# Design review: a minibinder against ribosomal protein bL20

A methionine was the most distinctive residue of this site on large ribosomal subunit protein bL20 from Listeria monocytogenes serovar 1/2a. The first and third helices of the starting 63-residue minibinder met around its side chain.

Target sequence: MPRVKGGTVTRKRRKKIVKLAKGYYGSKHLLFKVANQAVMKSYQYAYRDRRQKKRDFRRLWIARINAAARMQDLSYSKLMHGLKLAGIDINRKMLADLAVNDIASFNTLADSAKKALAK

Starting binder: EISISEFIDLFALFVRMVEEAPPENREDIKEFFIESFEENFGPAMPKYFKIFKELVNEFLEEQ

Modelled complex:
Amino acid sequence: MPRVKGGTVTRKRRKKIVKLAKGYYGSKHLLFKVANQAVMKSYQYAYRDRRQKKRDFRRLWIARINAAARMQDLSYSKLMHGLKLAGIDINRKMLADLAVNDIASFNTLADSAKKALAK
Amino acid sequence: EISISEFIDLFALFVRMVEEAPPENREDIKEFFIESFEENFGPAMPKYFKIFKELVNEFLEEQ
């Protein structure tokens, strides 16, 4: 069980939590509530190991693509393979951006990948 | 209720937190995210909840 720390750093923790949640939108209050709970638990654990590599942006891009592809019944690997078969050359950063900001365009690309895989 | 873009970002947040945490705490983070998702969205969005559970379990198995 994590130990409860005093409230002397509450303001700093709130600033950090808000900063981490800033990239998420939609139901902002609800998403912040979930992220706040998760970030506070993670800080208790991560306090012991701060030397891990930070910010593997490629892995975050892949996570976003994977989640969006799964909603279309595709694995990340099948999506990427299908896009290659369809002749669509899009980098992971752009594809992840579409998944978050323009899901309709992402779904169009996913449909193209499905059609190419079905050949 | 949660939008598909918020769902995607929530999974990305899970991945980020697991990668920053000690390996011994990763299952605790998974259980926390699953319980929080169920509590906030589960009854209203059962398909999203099923897929979220699959994504987080699959991610930890690959680690």

All structures and outcomes here were computed rather than measured, and real binding may differ.

The binder's Ile4, Phe7, Tyr48 and Ile51 surrounded that methionine, the target's Met71. Binder helix 1 ran on past the target's Ala67 and Ala63 toward Arg59, while helix 3 formed salt bridges with target Arg70.

## The far end of helix 1

The edit E19M was predicted to give far tighter binding. The binder's Glu19 had formed a salt bridge with target Arg59, but also sat close to the negative charge of target Asp56. Methionine lay against both and reached target Leu60, and the pose shifted. Trading charge repulsion for nonpolar contact probably outweighed the lost salt bridge. This became the working design.

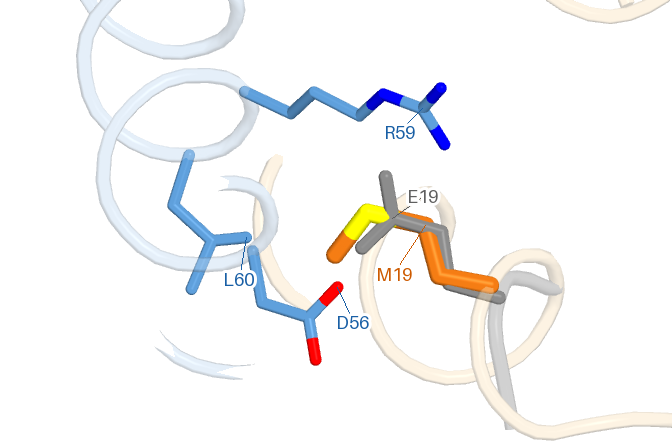
E19M beside target Asp56, Arg59 and Leu60, with the old side chain gray, the new one orange and target residues blue. The close-ups each come from a single predicted structure, whose polar contacts are dashed; the text goes by what most predictions agree on, which may be fewer bonds.

Adding F11V, E20F and N40M made predicted binding slightly tighter. In a shifted pose, the binder's smaller Val11 kept target Ala67 but lost Ala63. Binder Phe20 gave up a salt bridge to target Arg48 and only grazed that area, while Met40 in helix 2 lost the asparagine's contact with target Lys28. These losses did not explain the gain, but all three edits were kept.

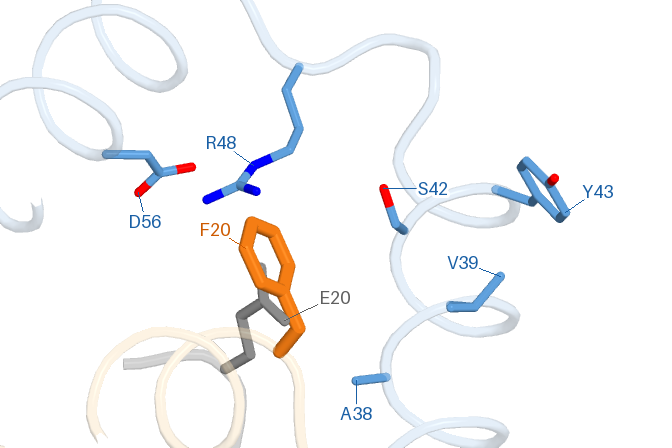
E20F with target Ser42, Tyr43, Arg48 and Asp56.

## Around the target's Met71

With S5K, K47R and Y48L, the modelled interaction benefited. The binder's Arg47 kept a hydrogen bond to the backbone of target Met71 and added a salt bridge to Asp73, plausibly because its broad guanidinium group could serve both. Binder Lys5 settled against target Val100, and binder Leu48 stayed on Met71 as the tyrosine had. The three edits went forward together, their shares of the gain unknown.

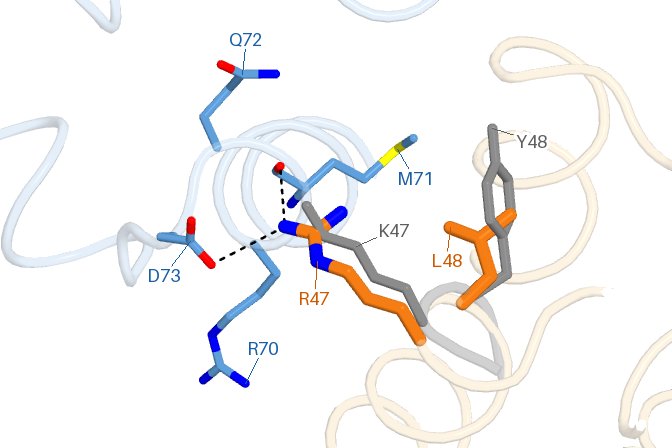
K47R and Y48L with target Arg70, Met71, Gln72 and Asp73.

Relative to the working design, I4P, V11Y and S36D gave a roughly equivalent binder in the prediction. The binder's Pro4 held target Met71 but lost Ile103, while binder Tyr11 regained target Ala63. Binder Asp36 lay against target Leu31, as serine had. Small gains and losses may have cancelled, and the edits were not kept.

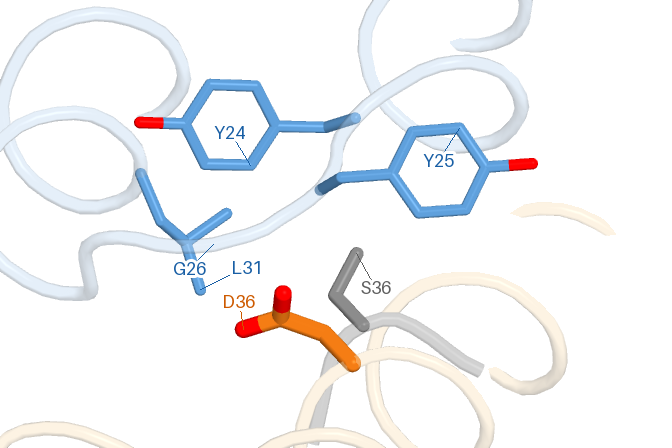
S36D with target Tyr24, Tyr25, Gly26 and Leu31.

## Helix 2 and the target's Leu31

Introducing I4P, V11Y and F32S left computed binding about steady. Binder positions 4 and 11 behaved as before. The binder's Phe32 had touched target Val18 and Leu31, whereas serine met target Lys41 in a shifted pose. Binder Glu6 exchanged its salt bridge with target Lys28 for contacts at Tyr24 and Tyr25, which perhaps compensated. The working design was unchanged.

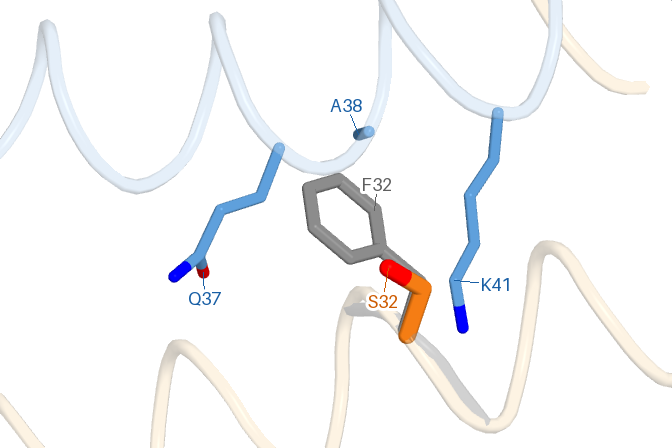
F32S with target Gln37, Ala38 and Lys41.

Adding F32S, M40K and P43A was expected to make binding far weaker. The binder's Met40 had by now settled against target Ser27, Lys28 and Leu31, but lysine touched only Leu30. Binder Ser32 merely brushed the target, and position 43 made no lasting contact either way. Since F32S had just been tolerated, a positive charge near target Lys28 was a plausible cause, though not tested alone. The edits were dropped.

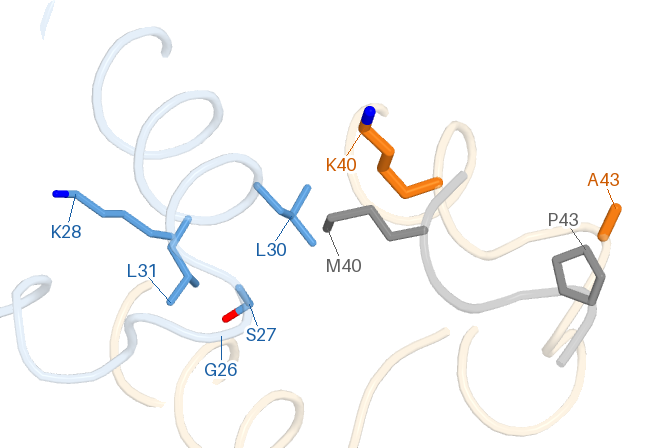
M40K and P43A with target Ser27, Lys28, Leu30 and Leu31.

## Helix 1 and its flanking contacts

The predicted interaction of the A12Y variant suffered badly. The binder's Ala12 had rested against target Arg64. Tyrosine also reached target Leu60, but the pose shifted, parting binder Lys5 from target Val100 and binder Ile8 from target Ala99. The ring was probably too large for this space, and alanine stayed.

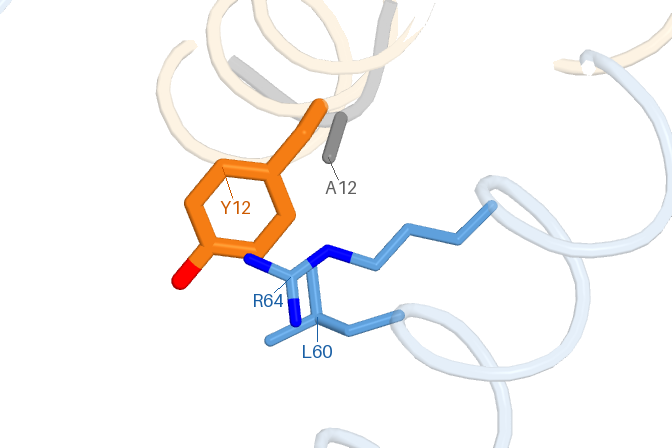
A12Y with target Leu60 and Arg64.

Compared with the working design, D9N, V11Y and R26H made a slightly better predicted binder. The binder's Tyr11 covered target Ala63 as well as Ala67, whose small side chains leave room for a ring. Binder Asn9 skimmed target Phe32, Arg64 and Val100 as aspartate had, and position 26 had no stable contact before or after. Tyrosine made the visible difference, but earlier designs containing it had shown no gain. All three edits were carried forward.

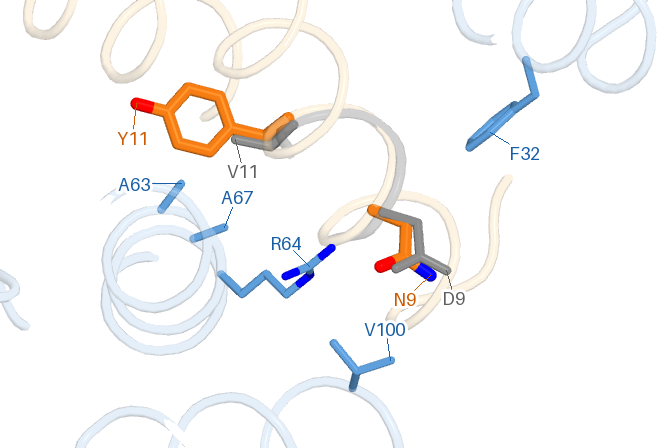
V11Y and D9N with target Phe32, Ala63, Arg64, Ala67 and Val100.

When E6F, F41Y and I51W were introduced, modelled binding became far looser. The binder's Phe6 lay against target Lys28 and Phe32 but could not replace the glutamate's salt bridge to that lysine, which binder Tyr41 also scarcely reached. Binder Trp51 kept the contacts with target Arg70 and Met71. A poorer hold on Lys28 may have contributed, and the design was set aside.

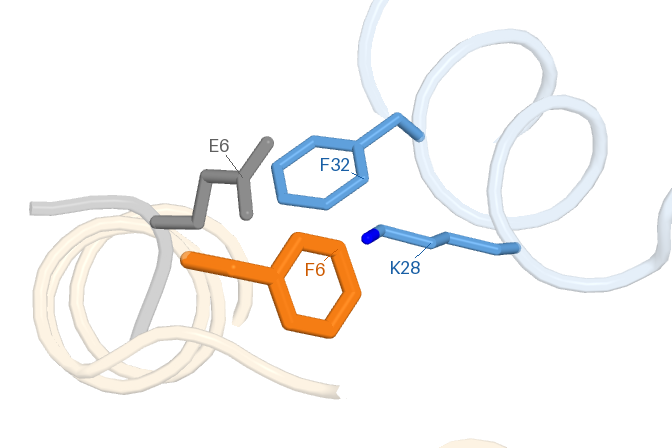
E6F with target Lys28 and Phe32.

Adding N9V, Y11I and F20L made computed binding much weaker. The binder's Ile11 lost target Ala63, its Leu20 traded target Arg48 for Ala46, and its Val9 stayed marginal. Binder Ile4 also came off target Met71. Removing two aromatic rings may have left helix 1 less well seated. None of the edits was kept.

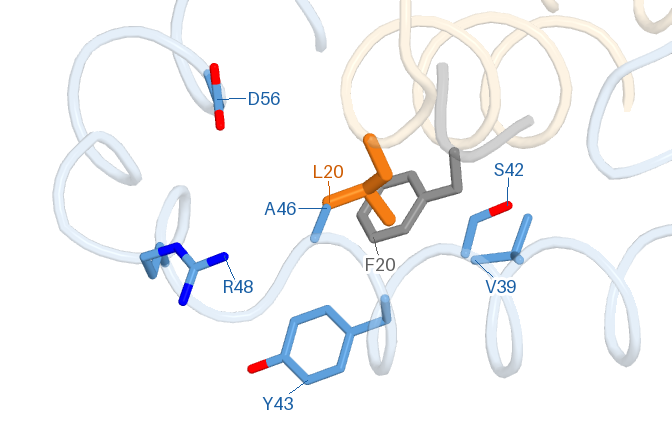
F20L with target Ser42, Tyr43, Ala46 and Arg48.

With E1W, N9Q and E58V, the predicted interaction suffered severely. The binder's Glu1 had made a backbone hydrogen bond to target Lys28, its Asn9 only light contacts, and its Glu58 a salt bridge to target Arg70. Valine cannot form that bridge, but the variant could not be placed reliably on the target, so the cause remained uncertain. It was discarded.

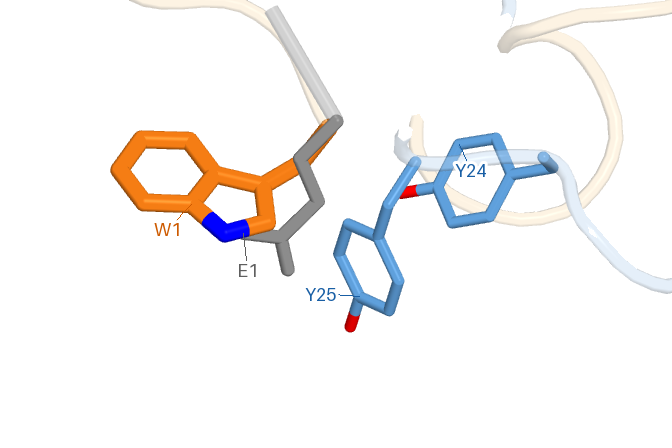
E1W with target Tyr24 and Tyr25.

Against the working design, R16Q, F32S and F41Y gave a poorer binder in the model. As the pose shifted, binder Gln16 lost target Val39 and hardly reached Leu60. Binder Ser32 lost the ring's contacts with target Ala21 and Leu31, and binder Tyr41 moved from target Lys28 to Leu31. Thinner packing along both helices was a possible reason, and the edits were not adopted.

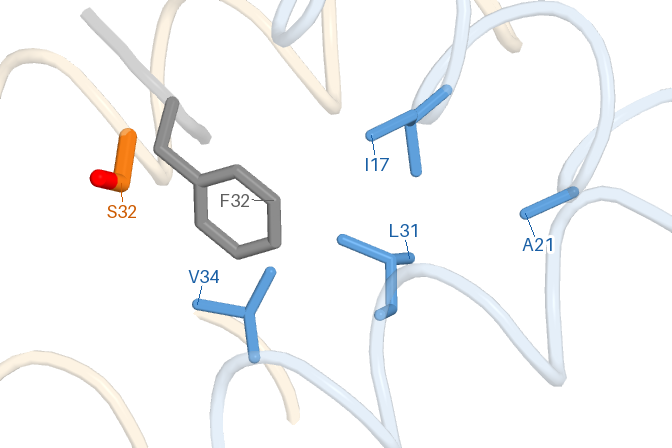
F32S with target Ile17, Ala21, Leu31 and Val34.

Introducing I4P, R16Q and E62Q brought slightly tighter predicted binding. This time the binder's Gln16 held target Val39 and Leu60, as arginine had. Binder Pro4 again lost target Ile103, binder Phe7 gained target Ala67, and position 62 made no lasting contact. Shedding a positive charge beside an arginine-rich surface may have helped, though no edit was isolated. All three joined the working design.

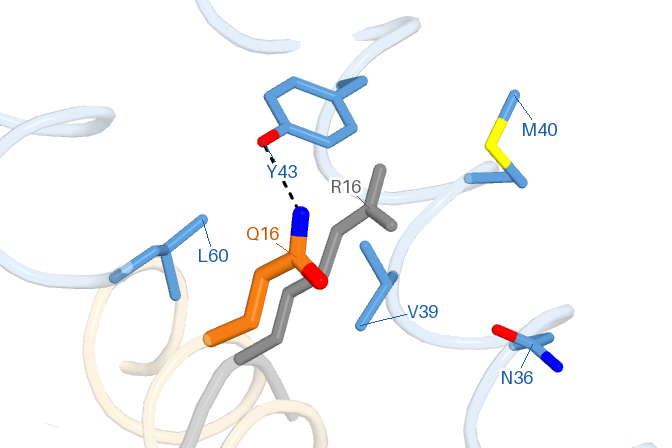
R16Q with target Asn36, Val39, Tyr43 and Leu60.

Adding I8E, N9M and F32W was predicted to weaken binding greatly. The binder's Ile8 had nestled among target Arg64, Ala68, Met71 and Ala99. Glutamate gained a hydrogen bond to the Ala68 backbone but lost Met71, and burying its carboxylate was probably costly. In the shifted pose, binder Met9 met target Leu31, while binder Trp32 left Leu31 and Val34 for target Ala38. The edits were rejected.

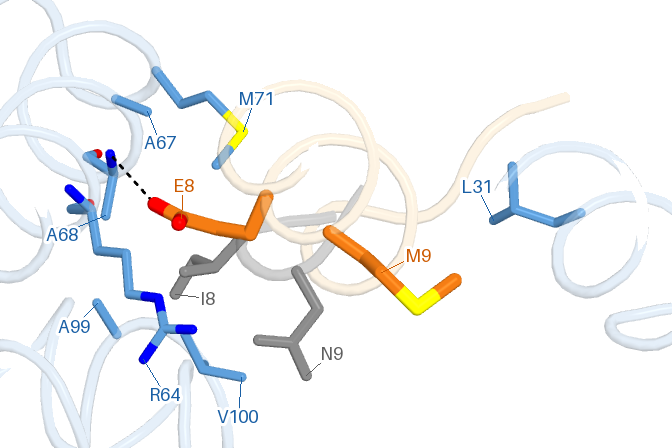
I8E and N9M with target Leu31, Arg64, Ala68, Met71 and Ala99.

The modelled interaction of the V15W, M17L and D28W variant suffered. The binder's Val15 had touched only target Ala63, whereas tryptophan also spread over Asp56, Arg59 and Leu60. It may have crowded its neighbours, since binder Met19 lost target Arg59 and binder Ala12 lost target Arg64. Binder Leu17 gave up target Ala35, and binder Trp28 found target Arg11. The working design stood.

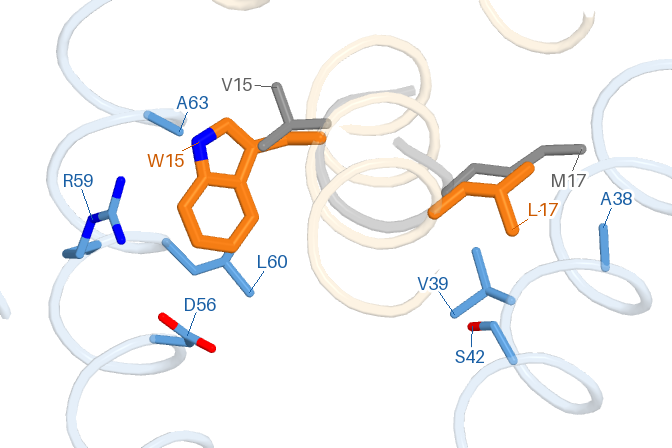
V15W and M17L with target Ala38, Val39, Asp56, Arg59, Leu60 and Ala63.

## Helix 3 and the target's Arg70

Relative to the working design, R47Q, E54Q and E58Y made a far poorer predicted binder. The binder's Gln47 lost both the hydrogen bond to target Met71 and the salt bridge to Asp73. Binder Tyr58 gave up the bridge to target Arg70, and binder Gln54 lost a faint contact with that arginine. Together these charge pairs probably anchored helix 3, and the charged residues were retained.

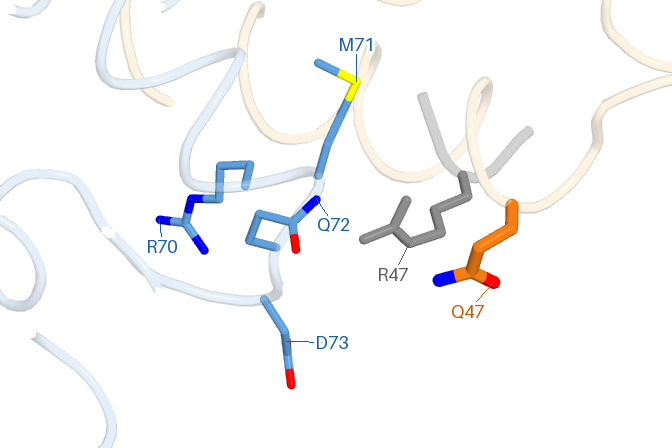
R47Q with target Arg70, Met71, Gln72 and Asp73.

## The two ends of helix 1

With M19E, F20E and E39K introduced, computed binding was looser. Both new glutamates formed salt bridges with target Arg50, and binder Glu19 also paired with target Arg59, but it again sat near Asp56 and lost Leu60. Binder Lys39 made no stable contact. The pose shifted, breaking the bridge from binder Glu6 to target Lys28. The new charge pairs apparently did not repay these losses, and the edits were dropped.

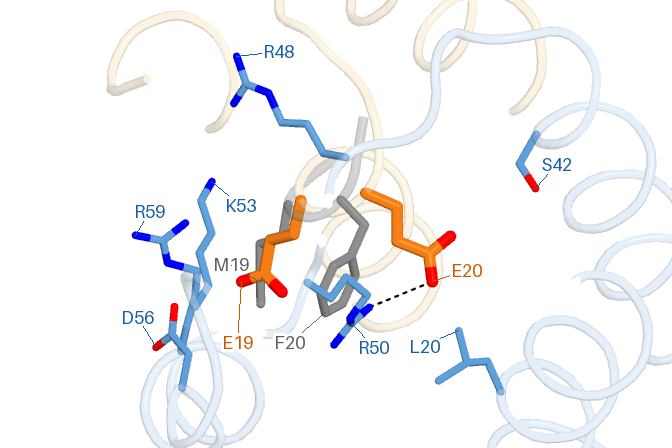
F20E and M19E with target Arg48, Arg50, Asp56 and Arg59.

Adding E1H, K5A and F41Y made little difference to predicted binding. The binder's Ala5 kept only a trace of the lysine's contact with target Val100. Binder His1 made a backbone hydrogen bond to target Lys28, and binder Tyr41 stayed against that lysine. These positions seemed to allow some variation, but the working design was left as it was.

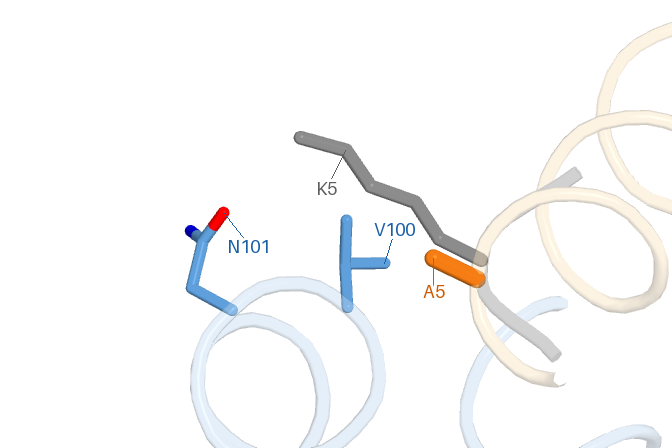
K5A with target Val100 and Asn101.

With M17Y, F20Q and D28P, the modelled strength of the interaction was essentially unaffected. The pose nevertheless shifted, taking binder position 17 from target Ala35, Ala38 and Val39 to target Asn36, Met40 and Gln44. Binder Gln20 replaced the ring's packing with hydrogen bonds to target Gln44 and the Tyr45 backbone, and binder Pro28 met target Tyr43. One set of contacts seemed to substitute for another, and the edits were not taken up.

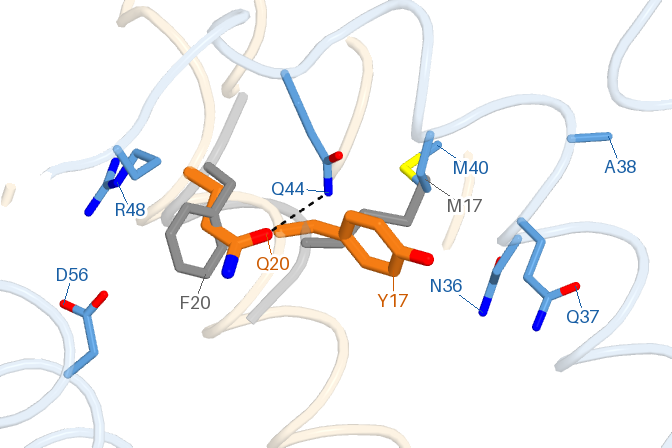
F20Q and M17Y with target Asn36, Ala38, Met40, Gln44 and Arg48.

## The whole interface

The best design overall was the one completed by I4P, R16Q and E62Q. It also differed from the start by S5K, D9N, F11Y, E19M, E20F, R26H, N40M, K47R and Y48L. Its interface was confidently modelled, and it was predicted to bind far better than the starting binder.

Final binder: EISPKEFINLYALFVQMVMFAPPENHEDIKEFFIESFEEMFGPAMPRLFKIFKELVNEFLEQQ

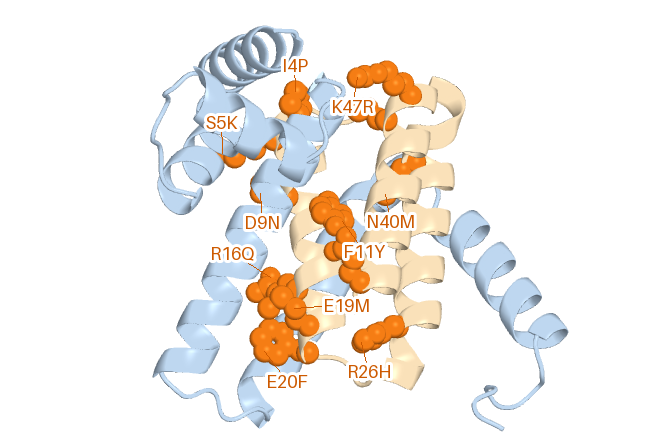
The final complex, with the target pale blue, the binder pale orange and side chains that differ from the start as orange spheres.

The predictions favored a largely nonpolar face on binder helix 1. The clearest evidence came from single edits: methionine rather than glutamate at position 19, beside target Asp56 and Leu60, and alanine rather than tyrosine at position 12, against target Arg64. Combined edits pointed less firmly to isoleucine at binder position 8 near target Met71, a ring at 11 over target Ala63 and Ala67, a compact residue at 15, and phenylalanine at 20, although glutamine there was tolerated in another pose.

Around that face, the predictions favored nonpolar cover for target Met71 from binder Phe7 and Leu48, and for target Leu31 from binder Leu10 and Met40. They also favored matched charges at the edges, with the binder's Glu6, Arg47 and Glu58 paired to the target's Lys28, Asp73 and Arg70 respectively. They went against designs that put bulky rings at binder positions 12 or 15, placed acids at 8 or 19, or stripped helix 3 of its salt bridges.